The starting design was a nanobody that sat against an HTH LytTR-type domain-containing protein from Cytophagales, using all three CDR loops and part of its framework. Every structure and every effect on binding described here was predicted by computation, and none was measured.

Target sequence: MNSQIRLVGKTNVTPNNIIFLKAEANYSEVYMTNGQRIILSKTLKQMEILFAPFGFYRPHKSFLINLSHVISCSVHTDRQIELTNNFKAELSRRKKNSFLEMRNNKKVSHF

Starting design: QVQLQESGGGLVQPGGSLRLSCAASGFTGSFYLESWVRQAPGEGREWVSSIQGLSGTIYYADSVKGRFTIARDNVKNTLYLLMDSLKSDDTAVYYCAKLGTAEDTARVKRYWGQGTQVTVSS

Here is the predicted structure of the unmutated complex.
Amino acid sequence: MNSQIRLVGKTNVTPNNIIFLKAEANYSEVYMTNGQRIILSKTLKQMEILFAPFGFYRPHKSFLINLSHVISCSVHTDRQIELTNNFKAELSRRKKNSFLEMRNNKKVSHF
Amino acid sequence: QVQLQESGGGLVQPGGSLRLSCAASGFTGSFYLESWVRQAPGEGREWVSSIQGLSGTIYYADSVKGRFTIARDNVKNTLYLLMDSLKSDDTAVYYCAKLGTAEDTARVKRYWGQGTQVTVSS
């Protein structure tokens, strides 16, 4: 998908090239697949609305993740979500049940 | 293996209507996100509409809002795009894309169909 989404000024991104966004005190960082980081003055709530149509999920107040980049999660131990390129995001206790329901795809039976 | 197949495309006059369908096979469970994406001749792929699997929340691109309707039949595991008031700018190959778990692991994949041609006569 080549759709370009404008982040700020003349900076455009393809959603599939974003691994996740992380909130800092006064800004948000966009972590890209190519190793670049983009700094935004916009909040994760604003970004959540913008990227919701493209499969992004808010597991924690400080993280907005691209579900296409999820490798694994440790829901019952330390509530960590493993992403591509060895990044990790936190899953808040409040979000645990909704995250488990969202990931409730059924196992493939072997034959 | 997951396979997606679109249907319902064709030739239609401006102002006309079409219903696209996307049937999924080889998958048990719900997709996290189901989307329609289109590609006009010589252009990149353009997002059209999405529906979230759990919440059912629906999104539309501004260019189609009020004219297109996305819908899902959970029993048939089929995604629809109802297109009304078609314009020449809507001419494109329309693809179904679905985001879901491919295996018993936590991995998430995006699946694509082969596309169906929609042509709005000039």

Residues are numbered sequentially along each chain, without an antibody numbering scheme. The binder's framework residues V37, R45, W47 and W112 surrounded target M1, while its L33, W47, S50 and Y59 covered target A52, P53 and F54. Binder Y32 and L54 both met target M102, and CDR3 ran along the target between L67 and S72. This design was the first reference, the best design so far, on which the next mutant was built.

## Mutant 1: positions 54 and 107

Changing L to Y at position 54 and R to Y at position 107 gave a much poorer predicted binder. The CDR2 leucine had rested on target E101 and M102, and the CDR3 arginine on target I71. The mutant could not be placed reliably, so its contacts offered no explanation.

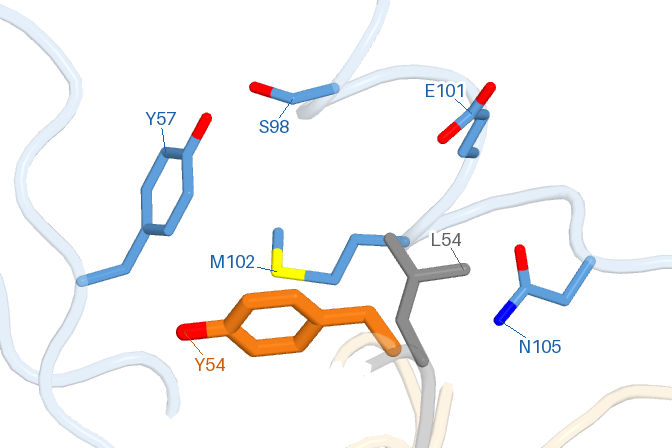
L to Y at position 54 near target Y57, E101 and M102, with the old side chain gray, the new one orange and target residues blue. The close-ups each come from a single predicted structure, whose polar contacts are dashed; the text follows the consensus of the predictions, so the two can differ.

## Mutant 2: positions 101 and 106

With T to F at position 101 and A to F at position 106, the nanobody was predicted to bind far more tightly. In CDR3, T101 had lacked a stable partner, whereas F101 lay against target F99, M102 and R103. A106 had touched target S72 and R103; F106 also reached C73, V75, F99 and L100. The rings probably buried nonpolar surface that the small residues had left open. Both were carried forward in the new reference.

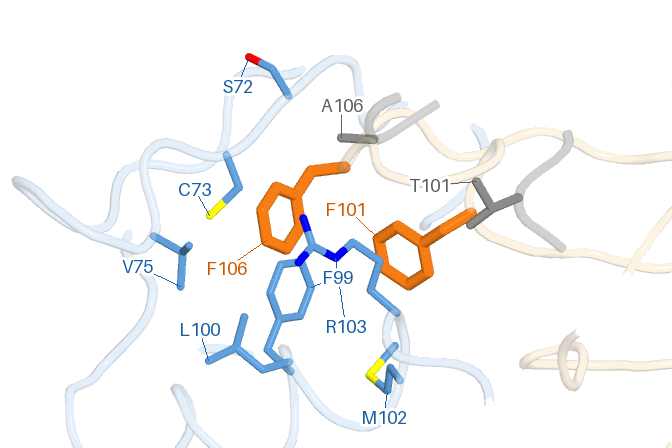
T to F at position 101 and A to F at position 106, with target V75, F99, L100 and M102.

## Mutant 3: positions 99 and 107

The substitutions L to W at position 99 and R to Y at position 107 were together predicted to be harmful. In CDR3, residue 99 exchanged target L67 and S68 for M1, and Y107 only grazed target I71, suggesting a looser fit along this stretch.

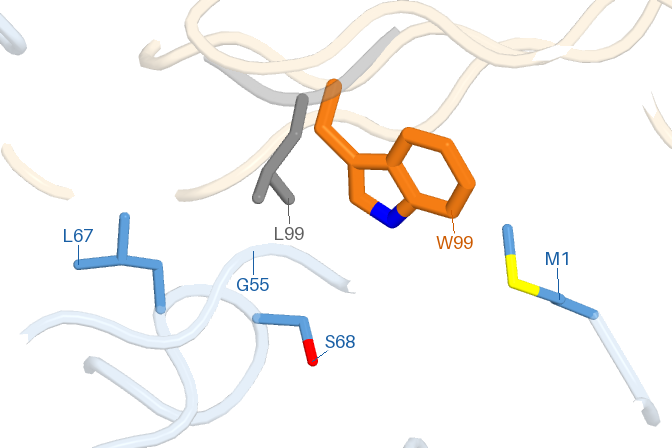
L to W at position 99, with target M1, L67 and S68.

## Mutant 4: positions 107 and 108

A mutant carrying R to I at position 107 and V to I at position 108 was predicted to bind far worse. Residue 107 lost target I71. Residue 108 kept target L67 but lost both its packing and its backbone hydrogen bond with target V70. Two adjacent, bulky beta-branched residues may have fitted this part of CDR3 poorly.

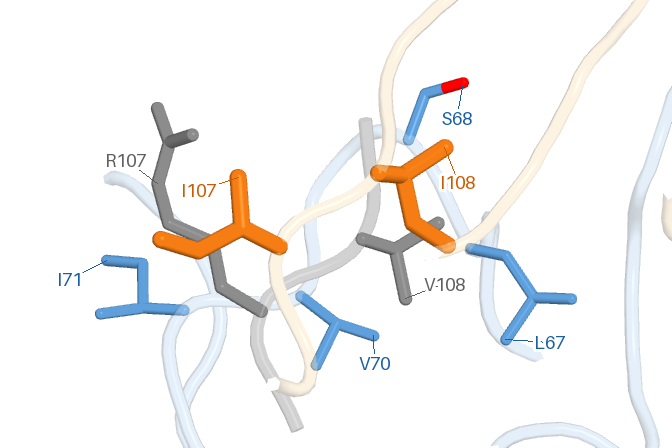
R to I at position 107 and V to I at position 108, with target L67, V70 and I71.

## Mutant 5: positions 35 and 50

Substituting S to R at position 35 and S to N at position 50 made the design far inferior by the score. Both serines had lain by target P53, with S50 hydrogen bonding to its backbone. No dependable complex emerged, perhaps because larger side chains lacked room there.

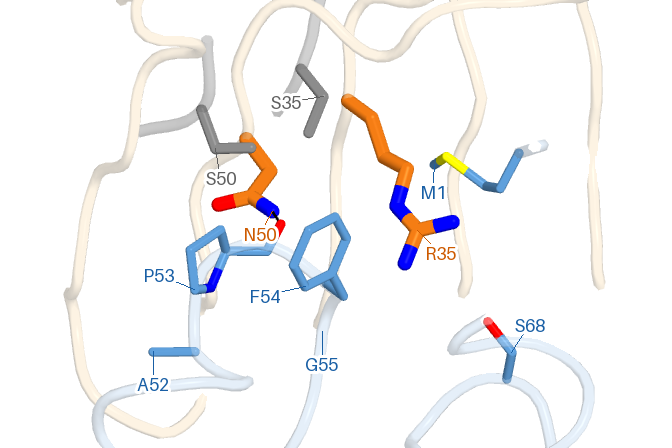
S to R at position 35 and S to N at position 50, with target P53, F54 and G55.

## Mutant 6: positions 28 and 108

The pair T to Q at position 28 and V to Y at position 108 was predicted to be harmless but no help, and the reference stood. In CDR1, residue 28 lost target K107. Binder Y108 gave up target V70, hydrogen bond included, but kept L67 and reached M102 and R103. The new contacts may have offset the losses.

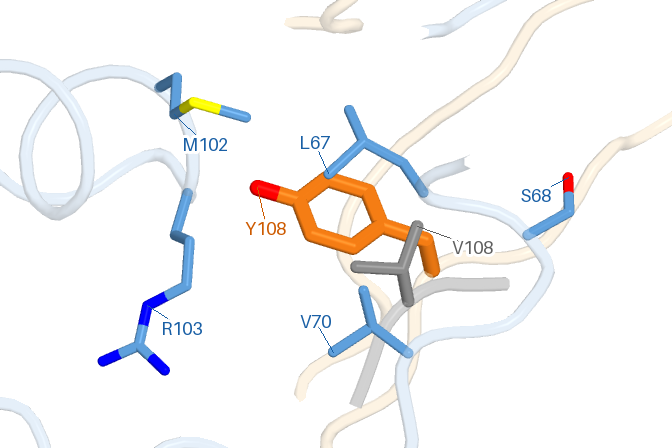
V to Y at position 108, with target L67, V70, M102 and R103.

## Mutant 7: positions 27 and 101

After F to H at position 27 and F to D at position 101, the nanobody was predicted to bind much more weakly. Its placement became uncertain. Binder F27 had made no lasting contact, so the likelier cause was a charged group replacing the ring that had covered target F99 and M102.

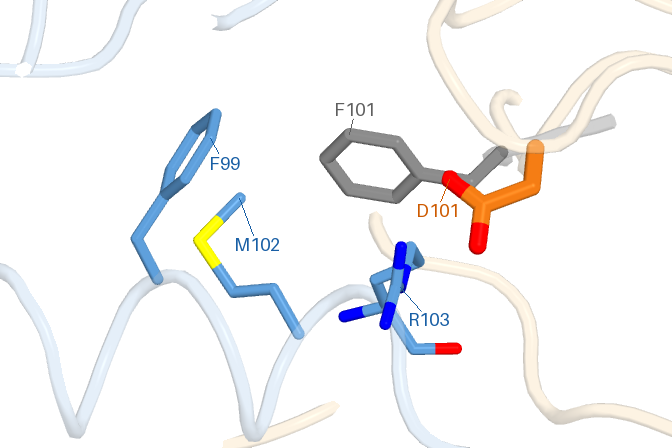
F to D at position 101, overlaid on the earlier design's pose, with target F99, M102 and R103.

## Mutant 8: positions 32 and 99

Combining Y to L at position 32 with L to Q at position 99 was predicted to be very harmful. In CDR1, L32 kept target L67 and M102 but lost G55. The polar Q99 left target L67 and S68 and merely brushed F54 and G55. Thinner nonpolar packing around target L67 was a plausible cause.

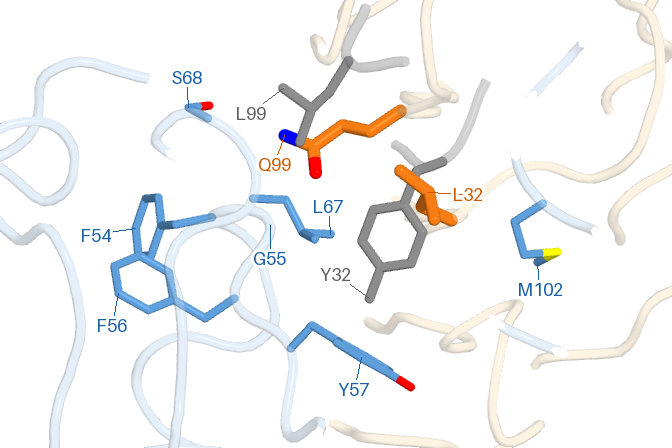
Y to L at position 32 and L to Q at position 99, with target G55, L67, S68 and M102.

## Mutant 9: positions 33 and 101

Changing L to Q at position 33 and F to Q at position 101 produced a far poorer predicted binder. Polar amides replaced the leucine on target F54 and the ring on target F99, M102 and R103. No trustworthy arrangement was found, consistent with weakening two hydrophobic patches at once.

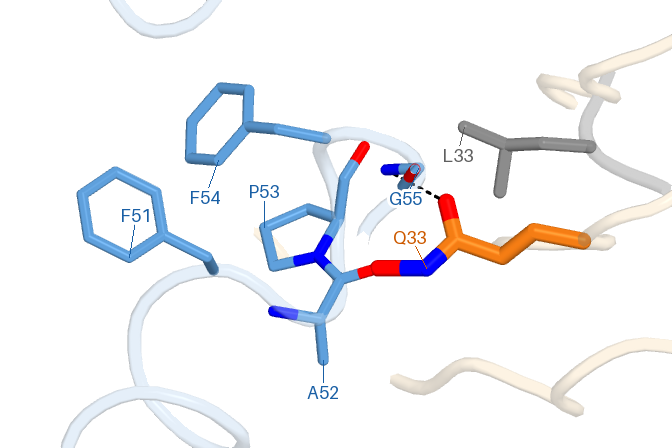
L to Q at position 33, with target P53, F54 and G55.

## Mutant 10: positions 32 and 101

With Y to S at position 32 and F to V at position 101, the design was predicted to bind much worse. Both rings had leaned on target M102. The mutant had no well-defined position on the target, and its shorter side chains presumably could not fill the same space.

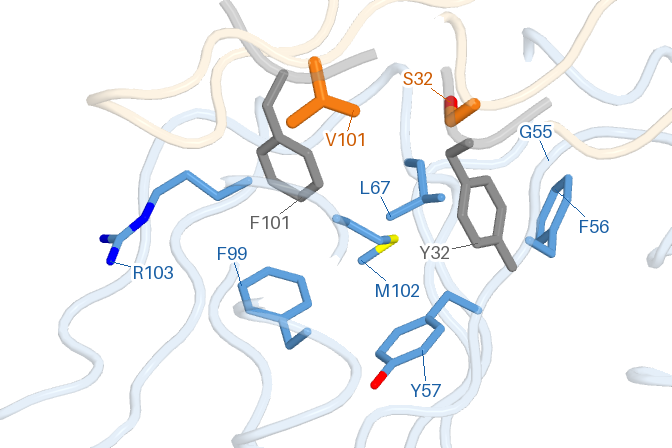
Y to S at position 32 and F to V at position 101, with target L67, F99 and M102.

## Mutant 11: positions 32 and 59

The substitutions Y to F at position 32 and Y to F at position 59 gave a better predicted binder. Each removed only a hydroxyl. Binder F32 kept target L67 and M102 and traded G55 for F99, while binder F59 stayed on target A52 and P53. Binder S30 and Q52 gained hydrogen bonds to the backbones of target M102 and A52, respectively. A plain ring may have suited the nonpolar surroundings of position 32, although neither substitution was tested alone. This mutant became the reference.

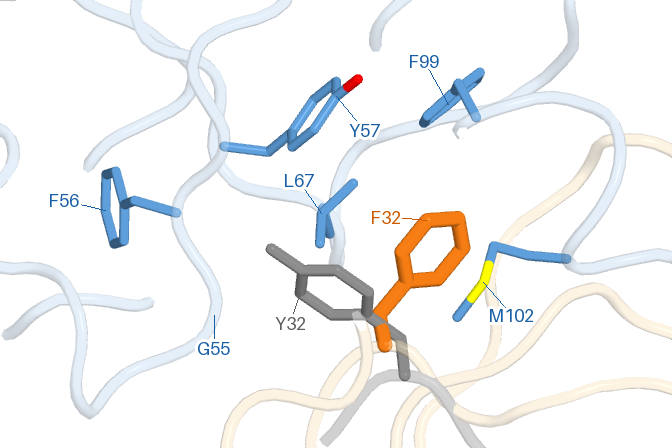
Y to F at position 32, with target G55, L67, F99 and M102.

## Mutant 12: positions 33 and 59

A mutant with L to F at position 33 and F to Y at position 59 was inferior by the score. Residue 33 moved from target P53 and F54 to G55, F56 and L67. Binder residues 50 and 59 also stopped packing against target P53, suggesting a disturbed fit around that proline.

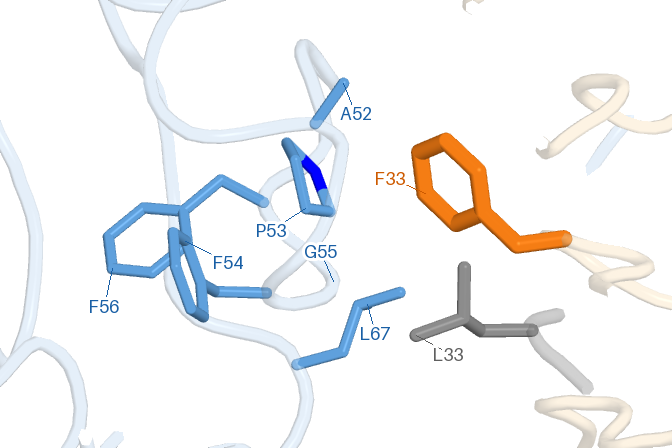
L to F at position 33, with target P53, F54, G55, F56 and L67.

## Mutant 13: positions 35 and 50

Together, S to R at position 35 and S to D at position 50 were predicted to be severely harmful. Binder D50 lost the serine's hydrogen bond to target P53, as expected of a carboxylate that cannot donate one. The nanobody shifted, and its L33 left target P53 and F54. New backbone hydrogen bonds from CDR3 evidently did not compensate.

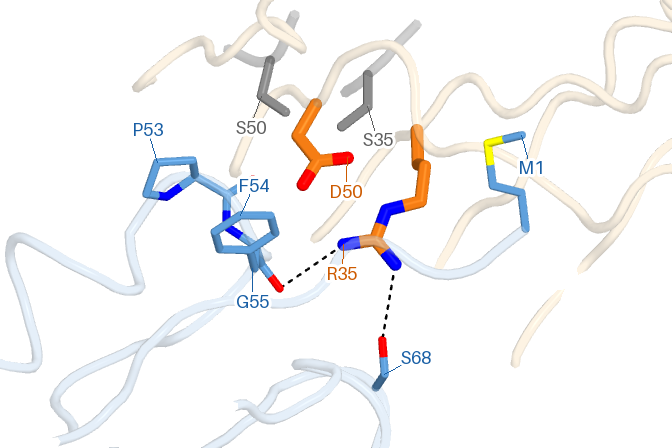
S to R at position 35 and S to D at position 50, with target P53, F54 and G55.

## Mutant 14: positions 107 and 110

With R to W at position 107 and R to Y at position 110, the nanobody was predicted to bind about as well as the reference, which was retained. Binder W107 preserved the contact with target I71, and binder Y110 settled on target S68, which the arginine had only skimmed. Neither positive charge appeared essential.

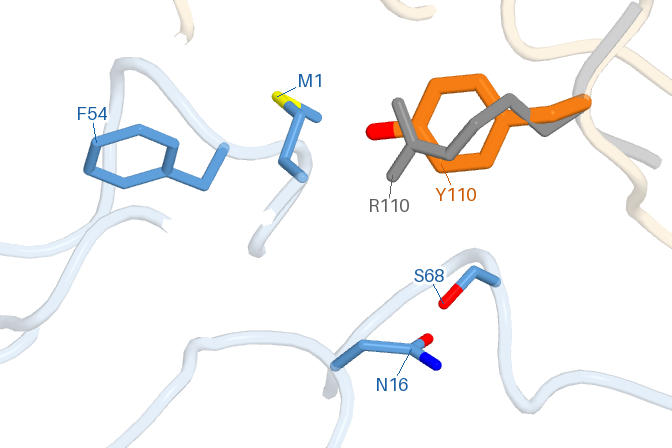
R to Y at position 110, with target M1, N16, F54 and S68.

## Mutant 15: positions 32 and 33

Swapping F to L at position 32 and L to F at position 33 yielded a poorer predicted binder. Both positions kept their target partners, but binder S30 and Q52 lost their hydrogen bonds to target M102 and A52. Moving the bulk along CDR1 may have unsettled its neighbours.

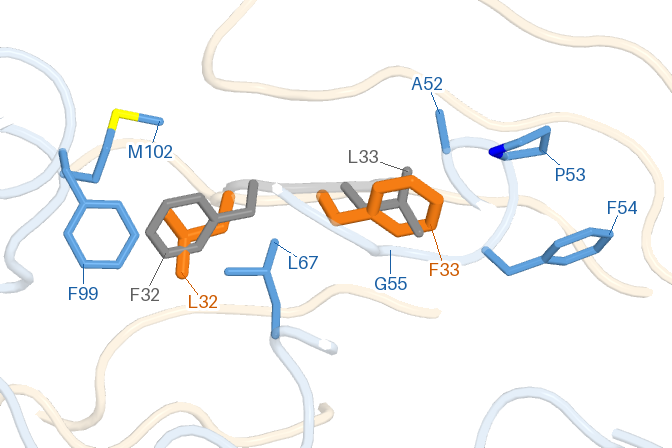
F to L at position 32 and L to F at position 33, with target P53, F54, L67 and M102.

## Mutant 16: positions 33 and 54

The mutant with L to D at position 33 and L to V at position 54 was predicted to bind far more weakly. Binder D33 held no stable contact, probably because a charge suited target P53 and F54 poorly. The shorter V54 kept target M102 but lost Y57 and S98.

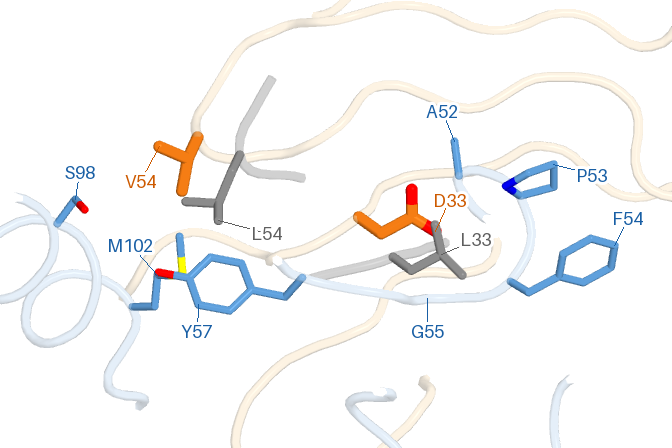
L to D at position 33 and L to V at position 54, with target P53, F54, Y57 and M102.

## Mutant 17: positions 33 and 110

The conservative substitutions L to V at position 33 and R to K at position 110 left the design inferior by the score. Residue 110 remained at the fringe of the interface. Binder V33, one carbon smaller than leucine, lost target F54 and scarcely reached P53, which probably mattered more.

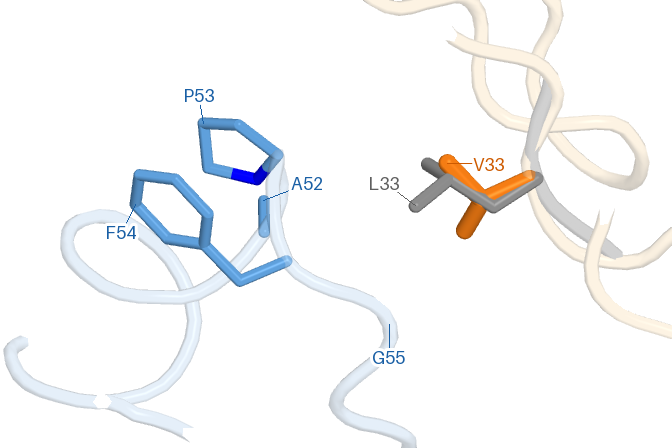
L to V at position 33, with target A52, P53, F54 and G55.

## What the predictions favored

Mutant 11 was the best design overall and was predicted to bind far better than the start, with a confidently modelled interface. It differed from the start by phenylalanines at positions 32, 59, 101 and 106.

Final design: QVQLQESGGGLVQPGGSLRLSCAASGFTGSFFLESWVRQAPGEGREWVSSIQGLSGTIFYADSVKGRFTIARDNVKNTLYLLMDSLKSDDTAVYYCAKLGFAEDTFRVKRYWGQGTQVTVSS

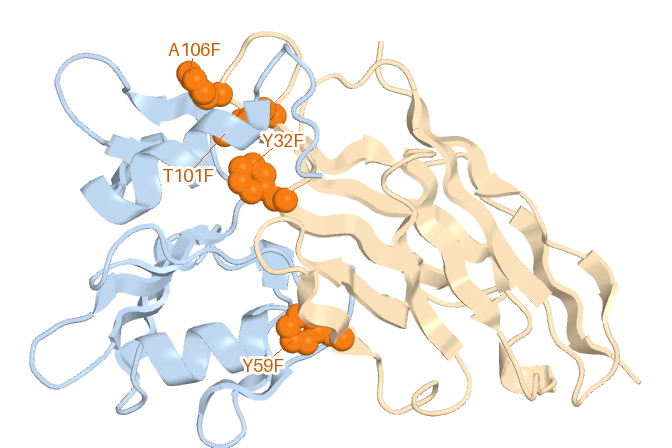
The final complex, with the target pale blue, the binder pale orange and side chains that differ from the start as orange spheres.

The predictions favored hydrophobic cover for two target surfaces, although substitutions always came in pairs, so single-position preferences remained inferences. The first surface, the target helix bearing F99, M102 and R103 together with nearby L67 and V75, was best served by aromatic rings at binder positions 32, 101 and 106. The second, around target P53 and F54, favored leucine at binder position 33, small serines at 35 and 50 and a ring at 59, beside the unchanged framework W47. Binder L54, L99 and V108 completed the packing, while positions 107 and 110 tolerated tryptophan and tyrosine without gain.

The predictions argued against polar or charged residues at binder positions 33, 99 and 101, smaller side chains at 32 and 101, a larger or smaller hydrophobic residue at 33, and bulk or charge at 35 and 50.